# Side-chain swaps in a minibinder against an Actinomycetes SCO family protein

Target, an SCO family protein from Actinomycetes: MSAPTTPTYSLVDHHGHAVTSASYQGSWQLVFFGFTHCRAVCPRALGRLSTVLAELRDLSDRIRPLYITVDPDRDTPPVMRDFLRAYPAFTGLTGSPDAIDAAKREFRVFARRRDDPEDPDGYAVPHTAITYLLSPDGRYVTHFPDSMPAEELTAELRRRLN

Starting binder, an 86-residue minibinder: SREKFIERNKAFLKEQREKFLEALEMEGEEMIDLFLWVQYKFNKAKLSFEEKAKENGLSDEEFEKLKKEYDEVEKIYLKAIEKVLQ

Predicted starting complex, target first:
């Protein structure tokens, strides 16, 4: 993979504060891309990540779980804040479409808006279903498919952080 | 019915396998478009599989057999992920 050595971003958190990739240096960053209108896949993936984070609570001050939207038009800070009440370990990140496009390029995330008659607004945003791990100095370390079993992900994170 | 559920899942998994293999042989925007759509459908089906298998009355043996077929397609999907990330 040709992902940047140190992916950078400049976004807005789910409380409306401007943040950059430097804001979270000093912590391992666990970076998930999704959208709040994703009815099945994103909630299941976040639930799995939340289970993993609960198993790793002894390391919680060293891990910053981040949820970056691929659907900034619908995922405003208040929308993400409401959604993330169910996943309180996560900091939600959104921004202008251009800022999100820049973040996607930095991580090599692809997303495509597609018609979806099951969605009240008529579309979904299929996207690369992986979670990224950045070290405390902001370097890309590895990635995990969203389908990785929770026990395997827990063991892998514990190995890398210890 | 139980039999129809199994038949539909086997047909679905055969199509998914073929599409992920197709993506492994493609390049560029067309490969990404195909991959993202196939991934979306596969992950949705995988996440609902256990609940729907229970609703359709699959035995433990039937469930494990189909789960193994999902696992085999997963292996191809994981290779396709790595190609997309290159």
């Amino acid at each position: 993979m040709s992902a940047p050595t140190t992916p950078t971003y400049s976004l807005v958190d789910h409380h409306g504060h401007a943040v950059t990739s430097a804001s979270y240096q000093g912590s391992w960053q666990l970076v998930f891309f999704g959208f709040t209108h994703c009815r099945a896949v994103c909630p299941r993936a976040l639930g799995r990540l939340s289970t993993v984070l609960a198993e790793l609570r002894d390391l919680s001050d060293r891990i910053r779980p981040l949820y970056i939207t691929v659907d900034p038009d619908r995922d405003t800070p208040p929308v993400m804040r409401d959604f993330l009440r169910a996943y309180p370990a996560f900091t939600g990140l959104t921004g202008s479409p251009d800022a999100i496009d820049a973040a996607k390029r930095e991580f090599r995330v692809f997303a495509r808006r597609r018609d979806d008659p099951e969605d009240p607004d008529g579309y979904a945003v299929p996207h690369t279903a992986i979670t990224y791990l950045l070290s405390p100095d902001g370097r890309y370390v590895t990635h995990f498919p969203d389908s990785m079993p929770a026990e395997e992900l827990t063991a892998e994170l514990r190995r890398r952080l210890n | 019915s139980r039999e129809k559920f199994i038949e539909r899942n086997k047909a679905f998994l055969k199509e998914q396998r073929e599409k992920f293999l197709e993506a492994l042989e493609m390049e560029g925007e067309e490969m990404i478009d195909l991959f993202l759509w196939v991934q979306y459908k596969f992950n949705k089906a995988k996440l609902s599989f256990e609940e729907k298998a229970k609703e359709n009355g699959l035995s433990d043996e039937e469930f494990e057999k189909l789960k193994k077929e999902y696992d085999e397609v997963e292996k191809i999907y994981l290779k396709a992920i790595e190609k997309v990330l290159q």

The site is mostly loops, with some helix and strand. On one side, the target's F110, R112 and R114 lead toward a stretch running from P126 to I130. Elsewhere are its A40, V41 and R44, and a segment from H143 to S147.

The binder covers this surface with its second and third helices. From helix 2, E29 and D33 form salt bridges with target R112, L36 lies against F110 and its neighbours, Q39 hydrogen bonds to the backbone of H127 and A129, and N43 and L47 meet V41. Helix 3 rests against the target's F110, I130, H143 and P145.

All structures and binding outcomes here are computed from how a model judges the interface, and none is measured. Each mutant is compared with the reference, meaning the best design so far, which begins as the starting binder.

## E82->R

With E82->R, the binder is predicted to underperform the reference. E82, on binder helix 3, hydrogen bonds to target H143, while arginine finds no lasting partner. A carboxylate can accept a hydrogen bond from a histidine NH and arginine cannot, so the lost bond is the likely cost. E82 stays.

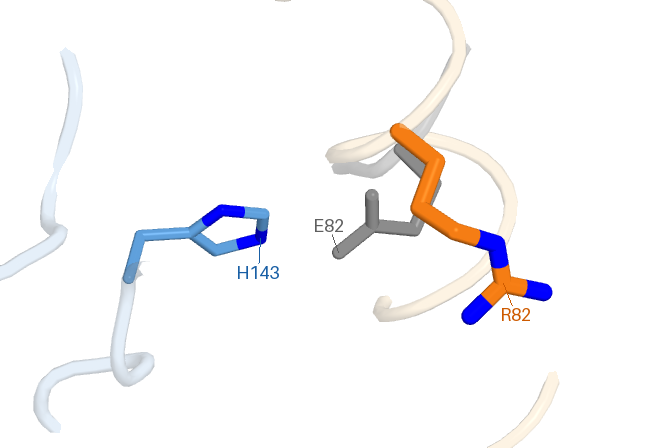
E82->R beside H143, with the old side chain in gray, the new one in orange and the target's residues in blue. Only one of the repeated predictions is pictured each time, with dashes for its possible hydrogen bonds; only those that persist from model to model count as bonds in the text.

## L47->K

Honestly, the L47->K mutant looks like a big step backward in the model. On helix 2, leucine lies against the target's A40, V41 and R44. Lysine keeps A40 and hydrogen bonds to the backbone of target R39, but lets go of V41 and R44. Binder Q39 also loses A129, and E74 loses S147, despite small gains elsewhere. Trading nonpolar cover for a positive charge near an arginine is probably the trouble, and the swap is dropped.

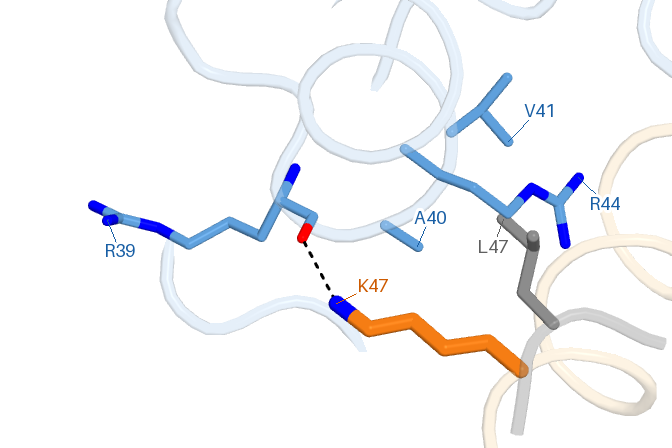
L47->K with target residues R39, A40, V41 and R44.

## K46->L

The computed binding verdict for K46->L is steady. Both side chains only graze target S147 from helix 2, and a new salt bridge between binder E51 and target R44 brings no clear benefit. The position seems too peripheral for this swap to matter, so K46 remains.

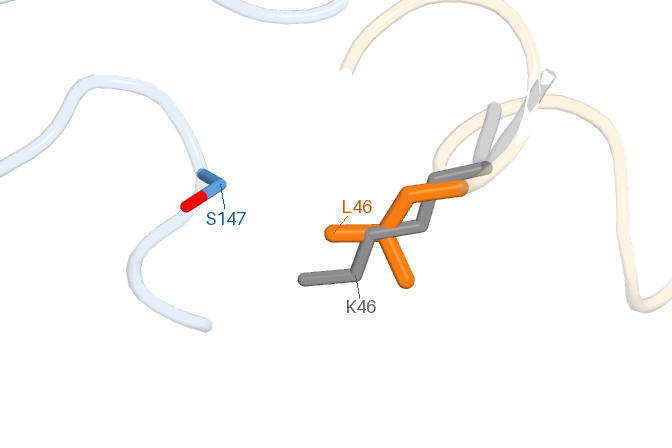
K46->L next to target S147.

## E29->Y

Set against the reference, the E29->Y variant has far inferior predicted binding. Tyrosine still reaches target R112 from helix 2, lying against it and hydrogen bonding to it, but the salt bridge is gone. Binder Q39 loses A129 and Q86 loses R108, although E50 gains a salt bridge with R44. The inference is that R112 prefers a negative charge to a neutral ring here. E29 is kept.

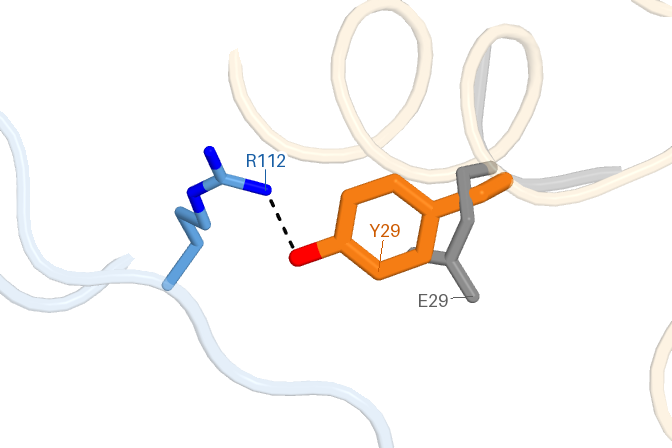
E29->Y with target R112.

## L78->Y

L78->Y makes predicted binding weaker. Leucine on helix 3 sits against target P145. Tyrosine keeps that contact, reaches I130 and hydrogen bonds to the backbone of D146, and the binder picks up salt bridges elsewhere. However, binder Q39 loses its backbone hydrogen bonds to H127 and A129. The larger ring may shift how helix 2 sits, costing more than it gains locally, so L78 stays.

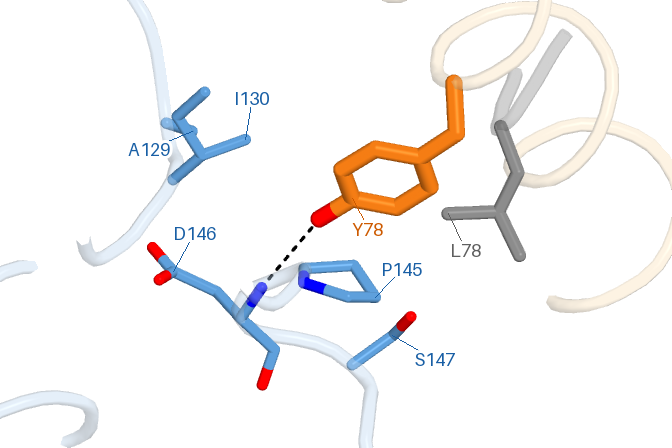
L78->Y among target residues A129, I130, P145, D146 and S147.

## E82->P

The binder carrying E82->P falls far short of the reference in the prediction. Like arginine, proline gives up the hydrogen bond to target H143 and makes no stable contact in its place. It also lacks the backbone NH that a helix relies on, which could explain the heavier penalty. The swap is discarded.

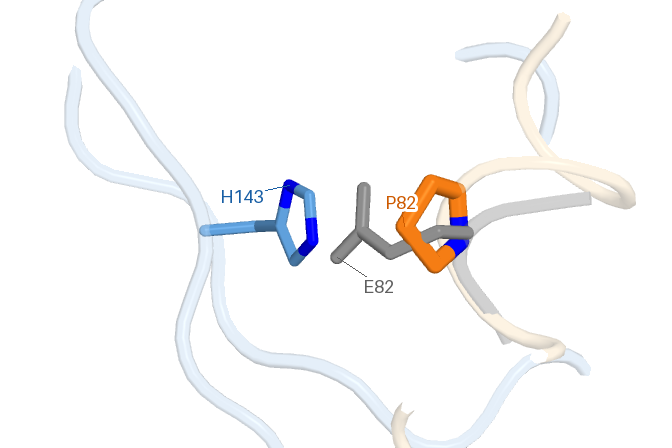
E82->P beside target H143.

## V84->Y

As modelled, V84->Y looks like a major step backward. Both residues touch target F110 from the end of helix 3, so the larger ring gains no new partner. Elsewhere, binder L36 gains P126 and E50 pairs with R44, while Q39 loses its close fit against A129. Crowding near F110 is possible, but these contacts don't explain a drop this large. V84 is retained.

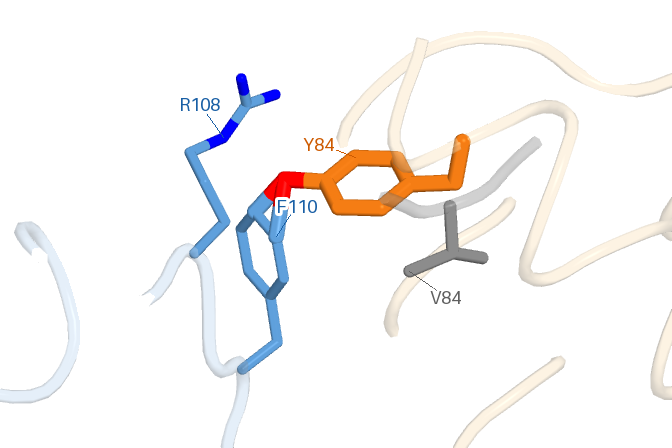
V84->Y with target residues R108 and F110.

## K44->L

For K44->L, the verdict on predicted binding is no real change. Lysine on helix 2 forms a salt bridge with target E118, whereas leucine settles against A40 and V41. Binder L47 also gains contact with the target's A45 and R48, and binder S48 with R44. The nonpolar contacts may simply offset the lost charge pair. The reference keeps K44.

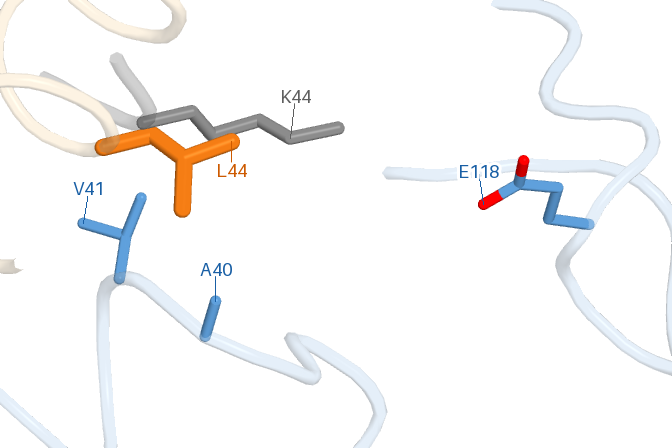
K44->L with target residues A40, V41 and E118.

## N43->L

Compared with the reference, the N43->L variant shows superior computed binding. Both side chains contact target V41 from helix 2, but leucine offers that valine a hydrocarbon surface in place of a polar amide, probably a better match. Nearby, binder K44 now meets A40, K46 meets S147, and E51 forms a salt bridge with R44. This mutant becomes the reference.

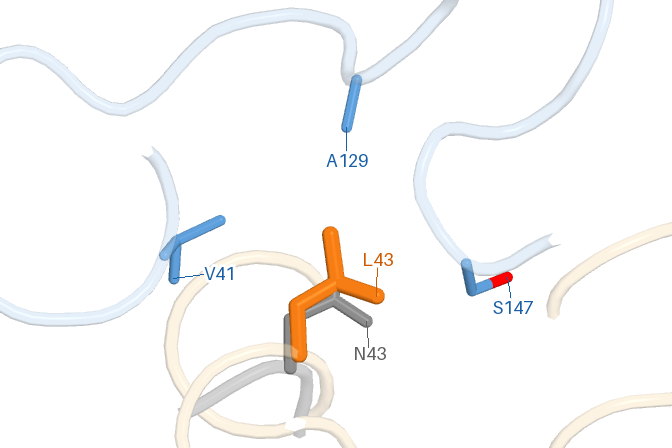
N43->L with target residues V41, A129 and S147.

## W37->E

W37->E leaves predicted binding about the same. Tryptophan on helix 2 lies against the target's R114 and P126, while glutamate holds no consistent contact. Binder D33 picks up a salt bridge with R114, which may compensate, or the ring may contribute less than its size suggests. The reference still has W37.

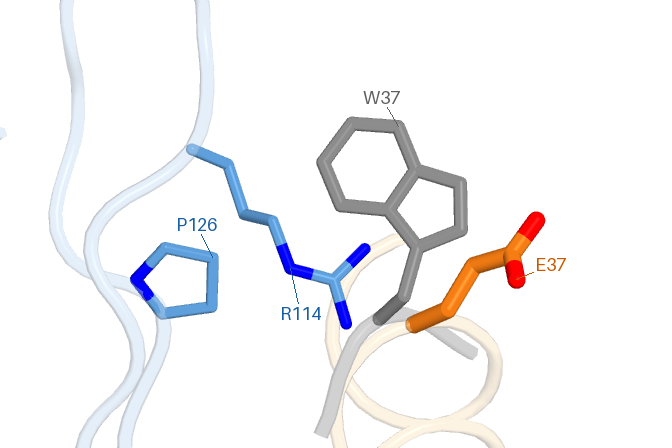
W37->E with target residues R114 and P126.

## L43->D

With L43->D, the binder is expected to underperform the reference by a wide margin. Aspartate still touches target V41, but the K44, K46 and E51 contacts that arrived with leucine disappear. Pressing a carboxylate against a valine takes away water without supplying a polar partner, which is the likely penalty. L43 stays.

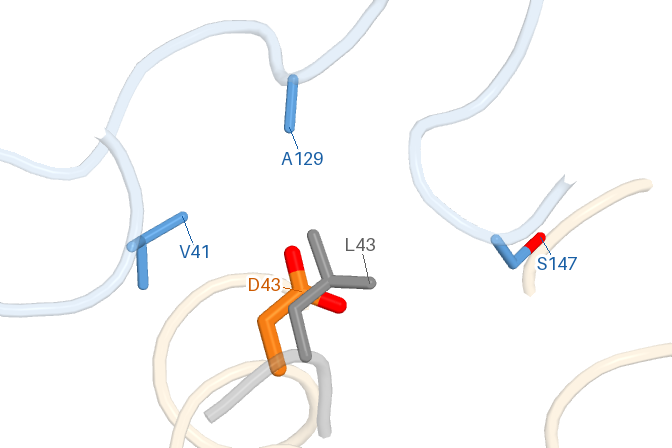
L43->D with target residues V41, A129 and S147.

## L47->Y

The L47->Y mutant looks like an improvement in the prediction. Tyrosine preserves leucine's contacts with target V41 and R44. It also hydrogen bonds to the backbone of D146, while its own backbone hydrogen bonds to R44. Binder K44 gains V41, and K46 loses S147. Unlike the lysine tried here, tyrosine keeps the nonpolar cover while adding polar bonds, which plausibly explains the gain. The reference now carries N43->L/L47->Y.

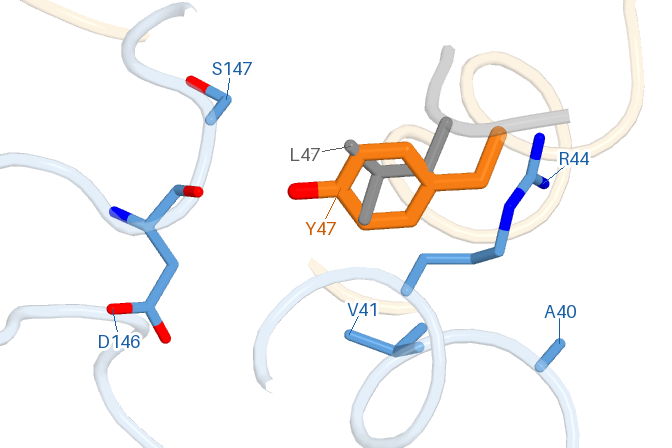
L47->Y among target residues A40, V41, R44, D146 and S147.

## E82->D

The modelled binding verdict for E82->D is worse. Aspartate has the same charge as glutamate but is one methylene shorter, and it only brushes target H143 where glutamate hydrogen bonds to it. Binder K44 also loses V41. Together with the arginine and proline results, this suggests the position needs both a hydrogen bond acceptor and enough reach. E82 remains.

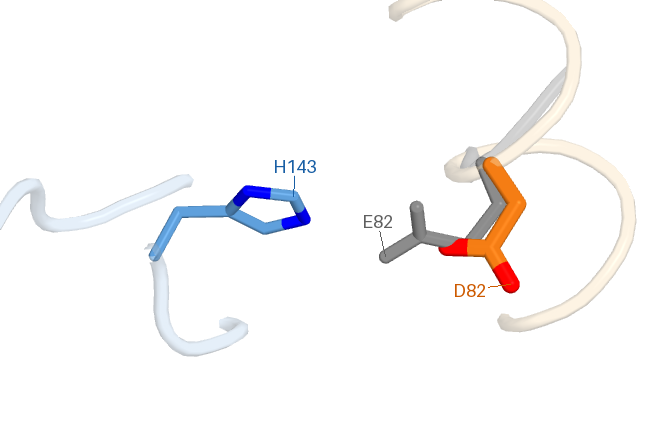
E82->D beside target H143.

## L43->V

Next to the reference, the L43->V variant is computed to be greatly inferior. Valine hardly reaches target V41, and binder K44 loses V41 too. Gains between K46 and S147 and between Y47 and A45 don't make up for it. Being nonpolar is apparently not enough, since valine is shorter than leucine and less comfortable in a helix. L43 is kept.

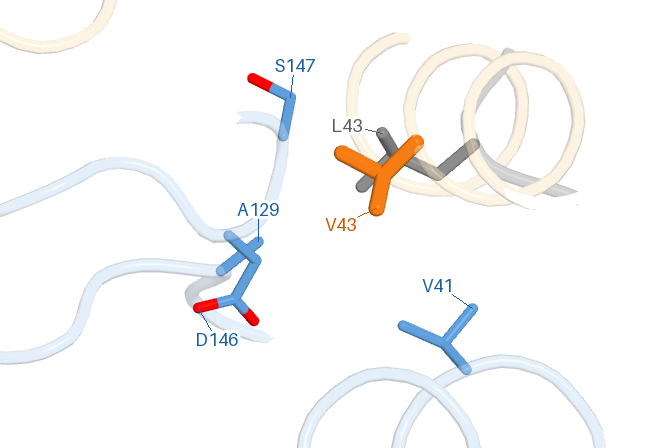
L43->V with target residues V41, A129, D146 and S147.

## W37->D

W37->D makes no appreciable difference to predicted binding. Aspartate replaces the ring's contacts with target R114 and P126 with a salt bridge to R114, while binder K44 loses V41 and Q86 loses R108. Glutamate ties without any such bridge of its own, so the position seems tolerant. The swap is not carried forward.

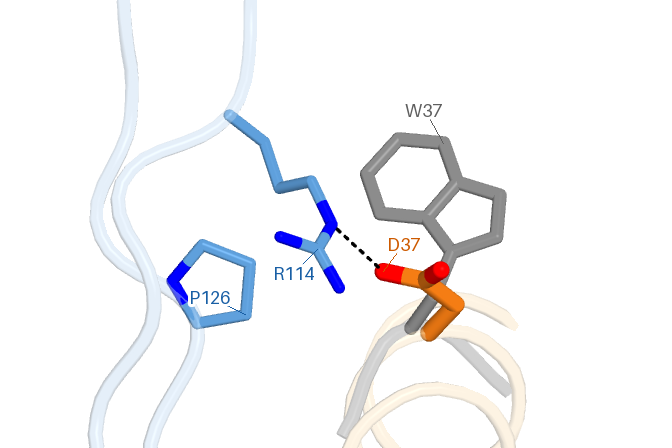
W37->D with target residues R114 and P126.

## L36->G

With L36->G, the binder is predicted to lag far behind the reference. From helix 2, leucine nestles among the target's F110, A111, R112, H127 and T128. Glycine has only glancing contact with F110 and P126. Binder Q39 loses its fit against A129 and K44 loses A40 and V41, despite new contacts from Y47 and L85. Removing the side chain probably leaves a cavity and loosens the helix as well. L36 stays.

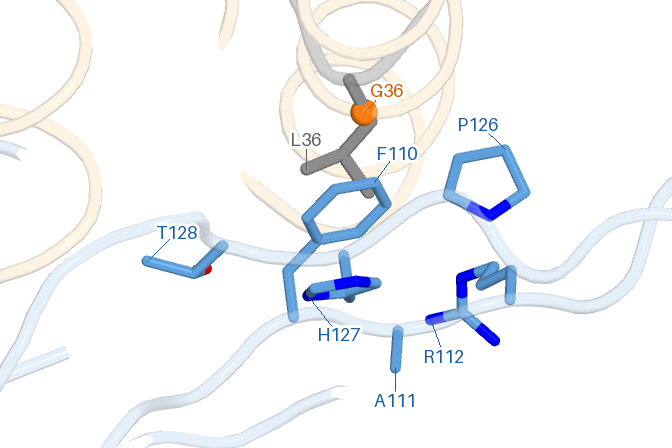
L36->G among target residues F110, A111, R112, P126, H127 and T128.

## The resulting design

The overall best carries N43->L/L47->Y. Its predicted binding is far better than the starting binder's, and the model is confident in the interface.

Final binder: SREKFIERNKAFLKEQREKFLEALEMEGEEMIDLFLWVQYKFLKAKYSFEEKAKENGLSDEEFEKLKKEYDEVEKIYLKAIEKVLQ

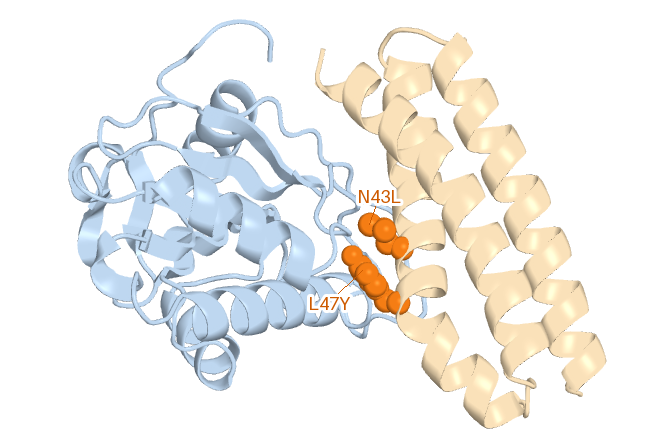
The whole final complex, with the target in pale blue, the binder in pale orange and the side chains that differ from the start as orange spheres.

## What this target wants from a binder

The predictions favor nonpolar cover over target V41. At binder position 43, leucine beats asparagine, and aspartate or valine in its place is heavily penalized. At 47, tyrosine does best, covering V41 and R44 while reaching the backbone of D146, and lysine is the one to avoid.

They also favor keeping leucine at 36 in the hollow beside target F110, a negative charge at 29 facing R112, and glutamate at 82 for H143. On helix 3, leucine at 78 and valine at 84 are preferred to tyrosine. Binder Q39 is never swapped, but its contacts with the H127 to A129 stretch erode in several poorer mutants, so they look worth protecting.

Positions 37, 44 and 46 tolerate the swaps tried. Elsewhere, the predictions argue against glycine or proline in the contact helices, shortened side chains that no longer reach their partners, and extra bulk that adds local contacts while disturbing existing ones.